# Side-chain substitutions in a minibinder against a fungal cyclic nucleotide-binding protein

The target is a cyclic nucleotide-binding protein from Trichosporon asahii var. asahii, or possibly one domain of it. Its site combines a partly hydrophobic strand surface with the loops around it, and the binder is a 64-residue chain with three helices.

Target sequence: MATLSMNTNSVFHVPPPTSSALLNNEPALQVNDQDLTIMTVKGQYYWHVHASSDEMFYVMDGDLTLQMRPVRQEGEPERAEDDADRTIQLTKGDIFVVPKNTEHRSGSKEGAQVMFLLRQGSLDFMSDDKVEEGGKITGHGE

Starting binder: MSYEEEVKEYLEEVHERLQGKGSLSNIPDQYKKSIKDKSLYKNEEQKEILKKYFKKFYLILQII

A model of the two together, with the target as the first chain:
Amino acid sequence: MATLSMNTNSVFHVPPPTSSALLNNEPALQVNDQDLTIMTVKGQYYWHVHASSDEMFYVMDGDLTLQMRPVRQEGEPERAEDDADRTIQLTKGDIFVVPKNTEHRSGSKEGAQVMFLLRQGSLDFMSDDKVEEGGKITGHGE
Amino acid sequence: MSYEEEVKEYLEEVHERLQGKGSLSNIPDQYKKSIKDKSLYKNEEQKEILKKYFKKFYLILQII
């Protein structure tokens, strides 16, 4: 899936957050080899990992809880959902960079507006065929 | 409310009920069943809108 390319030399105004902001988010803005996105985060999101990219979190508004843990090694038991190695609280003006190959998730009870920066090509996109099969969202394409 | 907005609200409600349980590799069946549930759309145009937002939803979940 291609990122949204905004015309250069044009002002992009960040819209205010809304109750349905998750799916109103625009695709990423591509700057150099990075994808920049701005999203409203409300609720608790899933554990995931970017093997080849750091991920920047810049909290523009609100409060964000960010949790991290090592990638599960083969043979290790499944961990409880709330089993995190590190939990940090970010508020307006805070920047945190999750290192590559670090399983993480974020959440915000009251909502937060967050700017993300990721290396282009670090995301696993679902094809139409995978969507119709109810496919997994993984780095392994299953 | 447009069908597009209904799909967005539906996915938001599904996410809220799941409350981030698990990881992306183990996303519960609720997400998987939605495309196969013909009661969610009346025609091919609506089906394509549903697929578009499911893909967008999964993309967003990988970022947040």

At the outset, the binder's C-terminal end rests on target Met39 and Phe116, while the stretch after its first helix pairs with the target backbone at Gln44 and Trp47. All structures here are computed, and the binding outcomes are scored from those models rather than measured. Each mutant is compared with the working design, the best so far.

## Pro28 to Glu

Binder Pro28, in the second helix, has no consistent target contact. With Glu here, predicted binding is much higher, and this becomes the working design.

Glu28 makes no lasting contact either, but binder Tyr31 now lies against target Met126 and hydrogen-bonds to Asp128, and binder Gln62 reaches target Leu123. Contacts with target Val131, Glu132 and Ile137 drop away. Proline restricts the backbone and lacks an amide hydrogen, so removing it may let the helix settle differently.

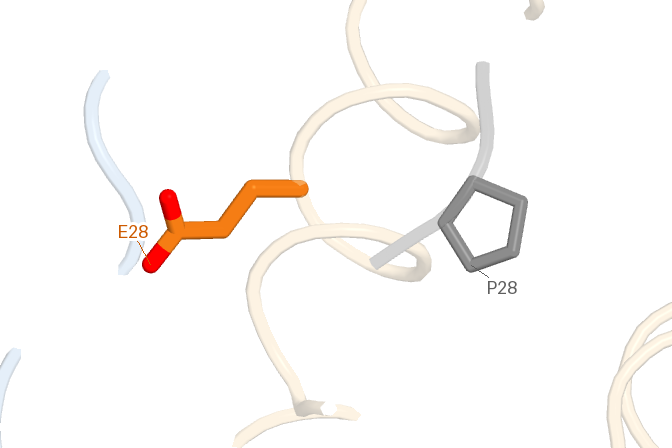
Pro28 to Glu, with the old binder overlaid on the new pose, the old side chain gray and the new orange; target residues, blue in close-ups, are too distant to appear. Only one of the repeated predictions is pictured each time, with dashes for its possible hydrogen bonds; the text counts only contacts that most of the models share.

## Lys51 to Ser

In the working design, third-helix Lys51 has no persistent target partner. Given Ser, the binder is expected to bind no differently, so Lys stays. Serine finds no partner either, suggesting little depends on this side chain.

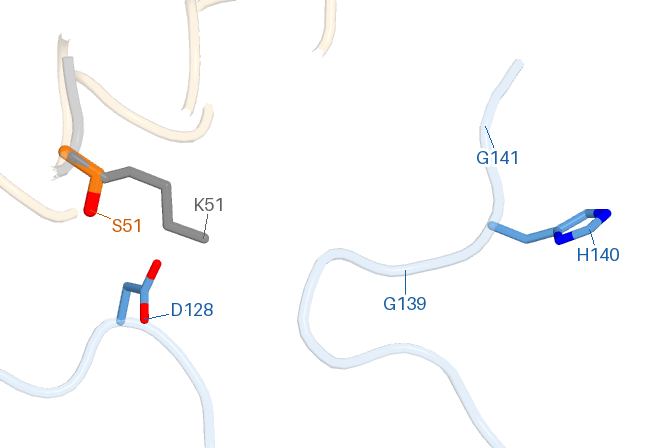
Lys51 to Ser, with target Asp128 and His140.

## Lys32 to Gln

Lys32, in the second helix, only grazes target Asp129. Gln brings no change in predicted binding and is not kept. It hydrogen-bonds to the target's Ser127 backbone, and binder Glu28 reaches target Met126, but the new bond may merely replace one to water.

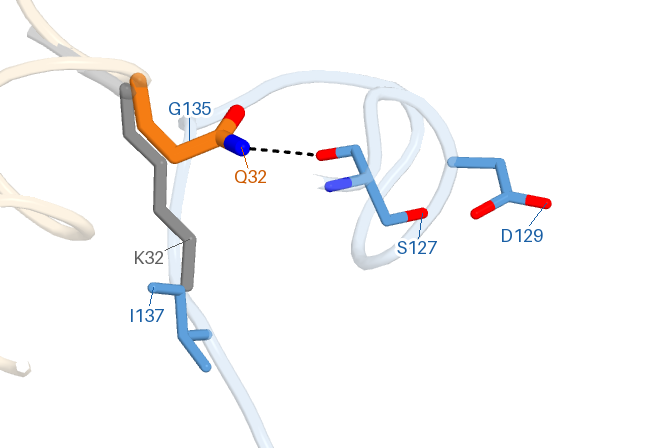
Lys32 to Gln, with target Ser127 and Asp129.

## Lys55 to Ile

Third-helix Lys55 forms a salt bridge with target Asp128. If the binder takes on Ile, its modelled engagement is preserved, and the working design stands. Isoleucine gives up the bridge and just brushes target Met126, so that charge pair seems dispensable.

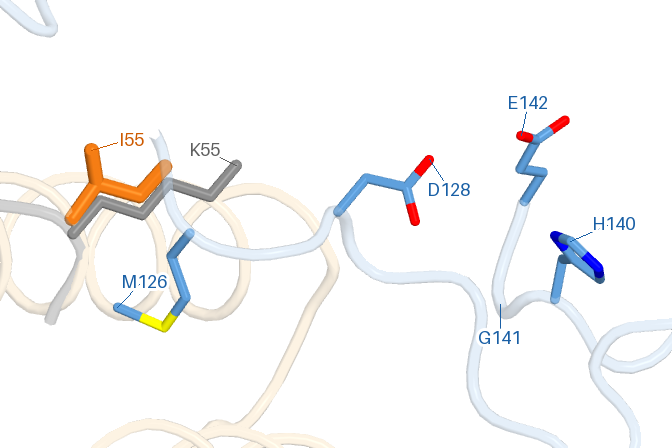
Lys55 to Ile, with target Met126 and Asp128.

## Lys21 to Arg

Lys21, in the loop after the first helix, rests against target Glu81. With Arg, the binder is predicted to bind equally well, and Lys remains. Arginine only skims target Tyr46 and Glu81, apparently retaining the charge without adding a firm contact.

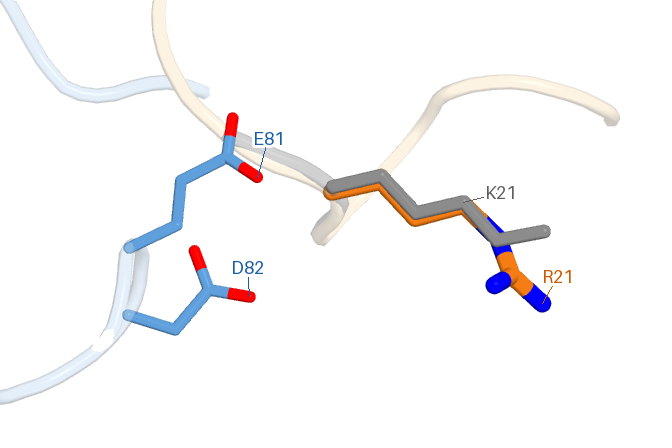
Lys21 to Arg, with target Glu81 and Asp82.

## Phe57 to Tyr

Third-helix Phe57 sits against target Leu22. For Tyr, predicted binding is lower, so Phe stays.

The ring still meets Leu22, and binder Glu12 and Ile60 gain contacts with target Ser20 and Asn25, so the contacts do not explain the decline. Possibly the hydroxyl is poorly accommodated in these nonpolar surroundings.

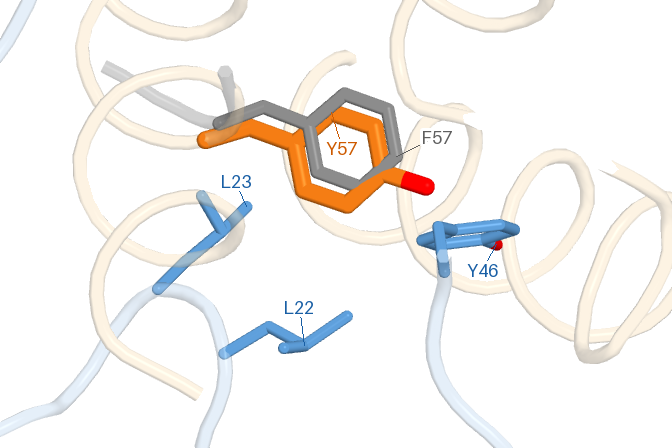
Phe57 to Tyr, with target Leu22, Leu23 and Tyr46.

## Ile63 to Leu

Ile63, ending the third helix, nestles among target Thr37, Met39, Phe116 and Leu123. Given Leu, the binder is expected to bind about as well, and Ile is retained.

Leucine reaches the same partners, suggesting that this patch tolerates different branching. Binder Ile64 gains a backbone bond with target Ser106, while binder His15 and Phe57 lose target Leu22.

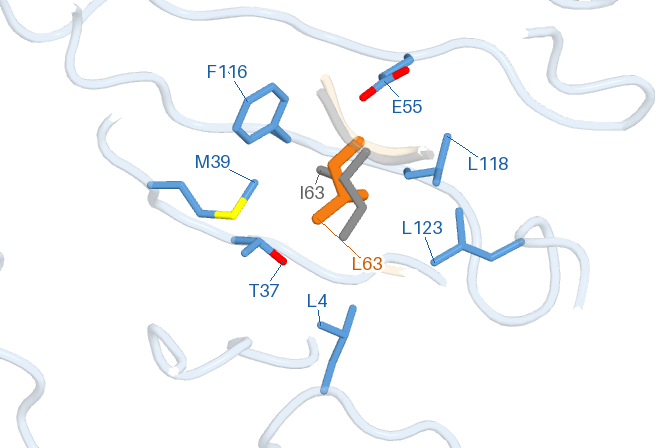
Ile63 to Leu, with target Thr37, Met39, Phe116 and Leu123.

## Gly20 to Asn

The binder's loop residue Gly20 shares a backbone hydrogen bond with target Gln44. Asn makes a worse binder in the prediction and is dropped. The bond disappears and nothing replaces it; perhaps the loop needs a conformation that glycine adopts most easily.

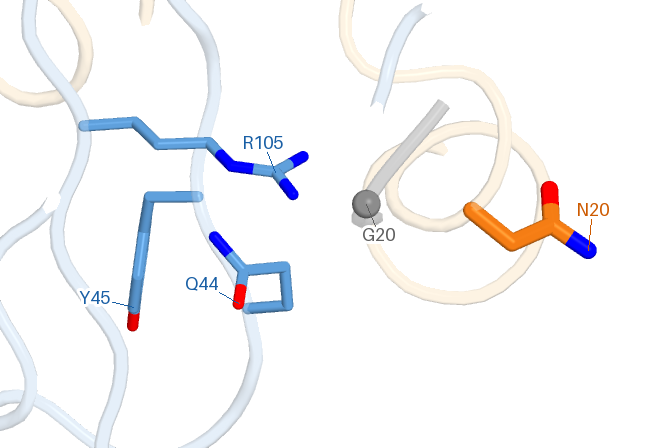
Gly20 to Asn, with target Gln44, Tyr45 and Arg105.

## Leu24 to Tyr

Leu24, starting the second helix, lies against target Tyr46 and His48 and pairs with the Trp47 backbone. If the binder takes on Tyr, its predicted engagement is impaired, so Leu stays.

Tyrosine keeps His48 and hydrogen-bonds to target Asp124, but loses both Tyr46 and the backbone bond. Binder Ser23 also leaves Trp47. The larger ring probably disturbs the fit along this loop, despite some new contacts elsewhere.

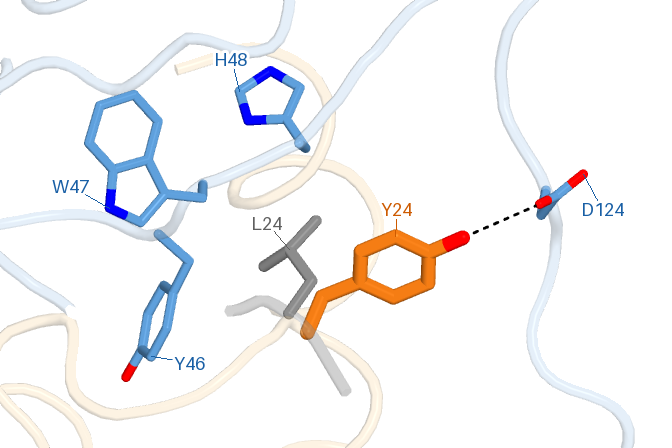
Leu24 to Tyr, with target Tyr46, Trp47, His48 and Asp124.

## Gln19 to Lys

Gln19, just after the first helix, hydrogen-bonds to the target's Gln44 backbone. With Lys, the binder is expected to bind equally well, and the working design is unchanged. Lysine loses that bond and only lightly touches target Gln44 and Tyr46, suggesting that positive charge alone offers little.

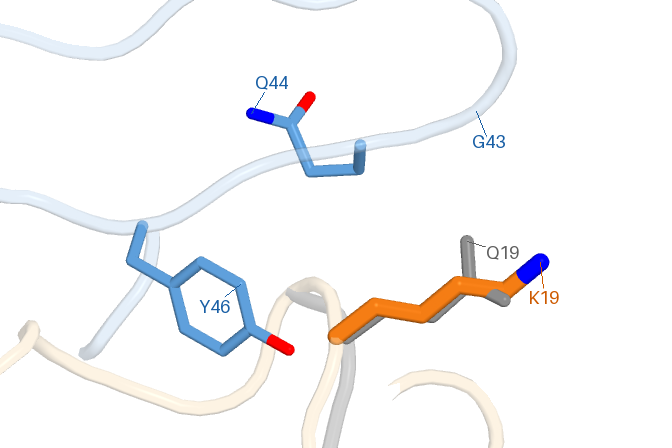
Gln19 to Lys, with target Gln44 and Tyr46.

## Tyr58 to Trp

Third-helix Tyr58 leans on target Met126. For Trp, predicted binding is steady, and Tyr remains. The indole keeps Met126 and adds a hydrogen bond to the target's Asp124 backbone, so there seems to be room for a larger ring but no clear reward.

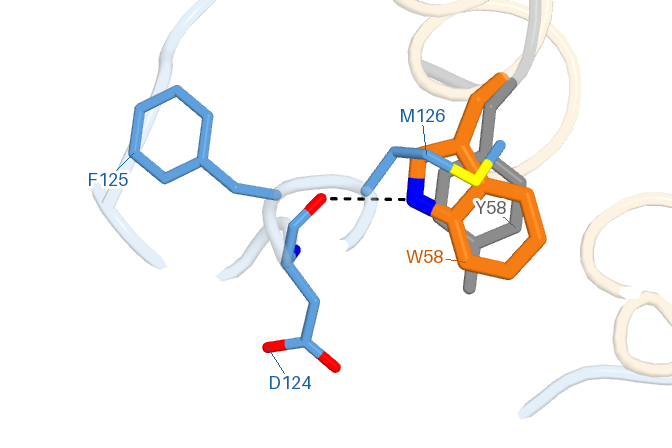
Tyr58 to Trp, with target Asp124, Phe125 and Met126.

## Gln19 to Arg

The working design still has Gln19 bonded to the target's Gln44 backbone. Given Arg, the binder is predicted to bind better, and this mutant becomes the working design.

Arginine hydrogen-bonds to the target's Lys42 backbone and lies against Gln44 and Tyr46. Binder Leu61 gains target Leu22, while binder Gly20 loses its Gln44 bond, which is evidently not essential. Since lysine brought no gain, the advantage probably comes from the reach and flat, hydrogen-bonding shape of the guanidinium group.

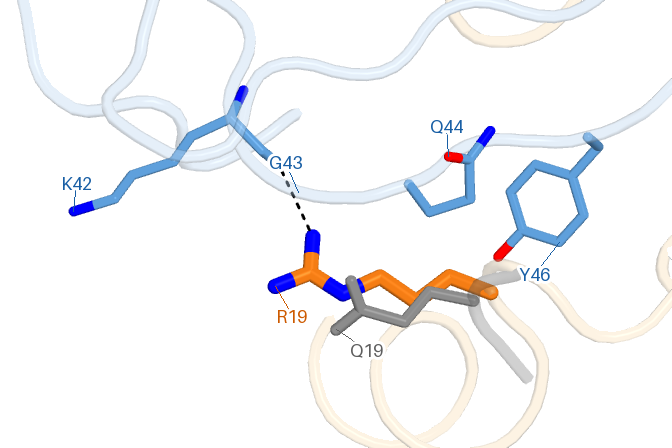
Gln19 to Arg, with target Lys42, Gln44 and Tyr46.

## Ile63 to Val

Binder Ile63 still contacts target Thr37, Met39, Phe116 and Leu123. Val brings no change in computed binding and is not adopted. The shorter side chain loses only Leu123, so the remaining packing appears sufficient.

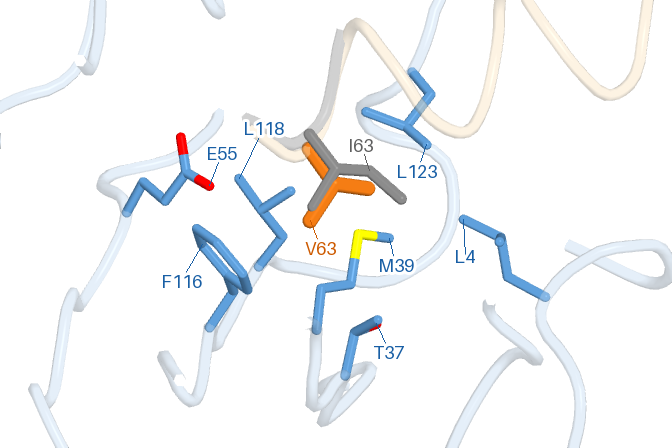
Ile63 to Val, with target Thr37, Met39, Phe116 and Leu123.

## Leu24 to Tyr alongside Arg19

With Arg19 present, binder Leu24 still meets target Tyr46, His48 and the Trp47 backbone. If the binder takes on Tyr now, its predicted engagement is severely impaired, and Leu stays.

This time the residue's own backbone bond survives, but binder Gly22 and Ser23 lose their hold on Trp47. Both tyrosine mutants give up position 24's packing on Tyr46 and the Ser23 contact, pointing to a poor fit of the ring.

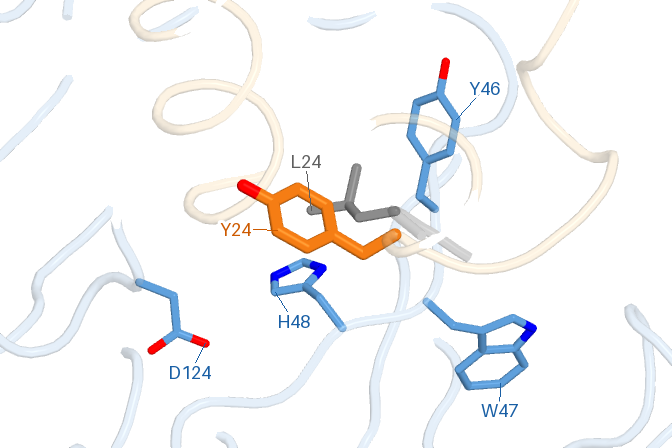
Leu24 to Tyr, with target Tyr46, Trp47 and His48.

## Tyr31 to Leu

Second-helix Tyr31 packs against target Met126 and hydrogen-bonds to Asp128. With Leu, the binder is predicted to bind far worse, so Tyr is kept.

Leucine still reaches Met126 but cannot bond to Asp128, and gains elsewhere do not compensate. Tyrosine probably suits this spot by combining a broad ring with a hydroxyl, though this mutant removes both and cannot separate their roles.

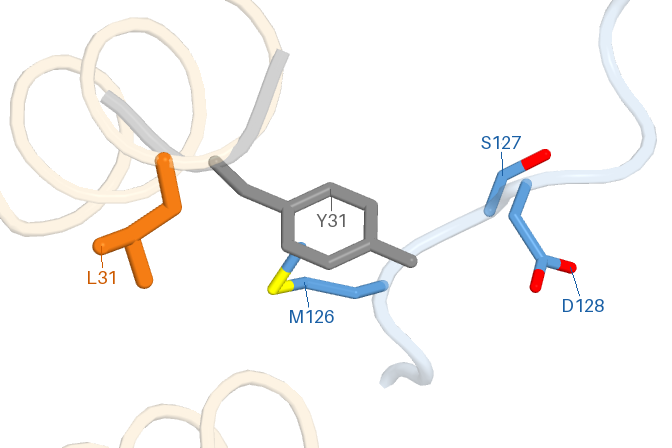
Tyr31 to Leu, with target Met126, Ser127 and Asp128.

## Phe54 to Val

Third-helix Phe54 also rests on target Met126. For Val, predicted binding is lower, and Phe remains.

Valine keeps Met126, which binder Glu28 and Lys32 now touch too. However, binder Tyr31 loses its bond to target Asp128, and binder Lys8 and Leu11 lose target Leu23. The phenyl ring may brace the helices in position.

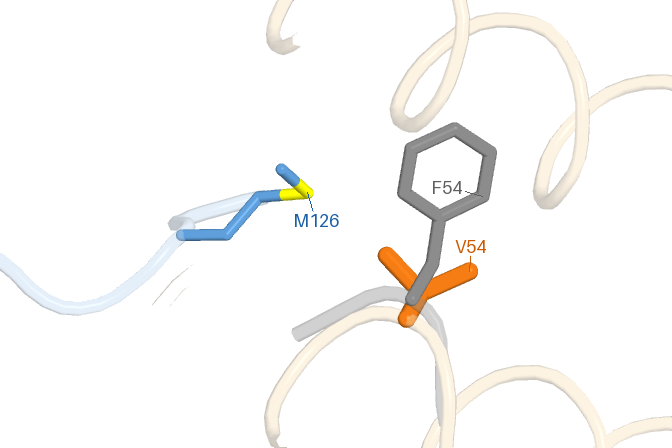
Phe54 to Val, with target Met126.

## What the target asks of a binder

The best design carries Pro28 to Glu and Gln19 to Arg. Its predicted binding is far better than the starting binder's, and its interface is modelled with confidence.

Final binder: MSYEEEVKEYLEEVHERLRGKGSLSNIEDQYKKSIKDKSLYKNEEQKEILKKYFKKFYLILQII

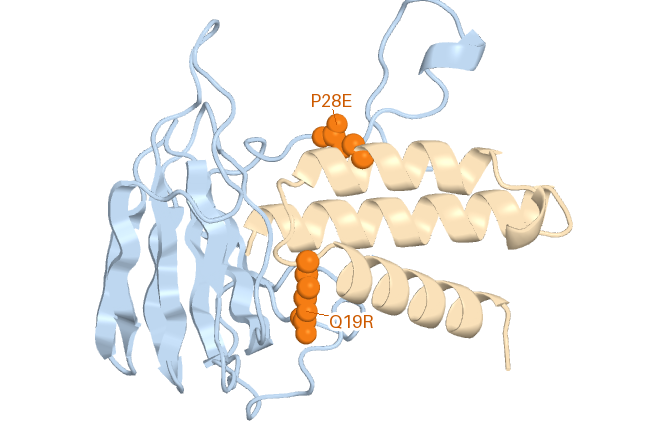
The final complex, with the target pale blue, the binder pale orange and the substituted side chains as orange spheres.

The predictions favor a hydrophobic C-terminal segment, with binder Leu59, Ile60, Leu61, Ile63 and Ile64 covering target Leu22, Met39, Tyr45, Phe116 and Leu123. Of these, only position 63 is varied, and it accepts Leu or Val. Along the target loop from Lys42 to His48, they favor Arg19, Gly20 and Leu24, with backbone pairing to Trp47. Around target Met126, they favor aromatic side chains at binder positions 31, 54 and 58, with Tyr31 bonding to target Asp128.

The binder's lysines at 21, 32, 51 and 55 each tolerate the replacement tried. The models argue against proline at 28, asparagine at 20, tyrosine at 24 or 57, and smaller aliphatic side chains in place of the rings at 31 and 54.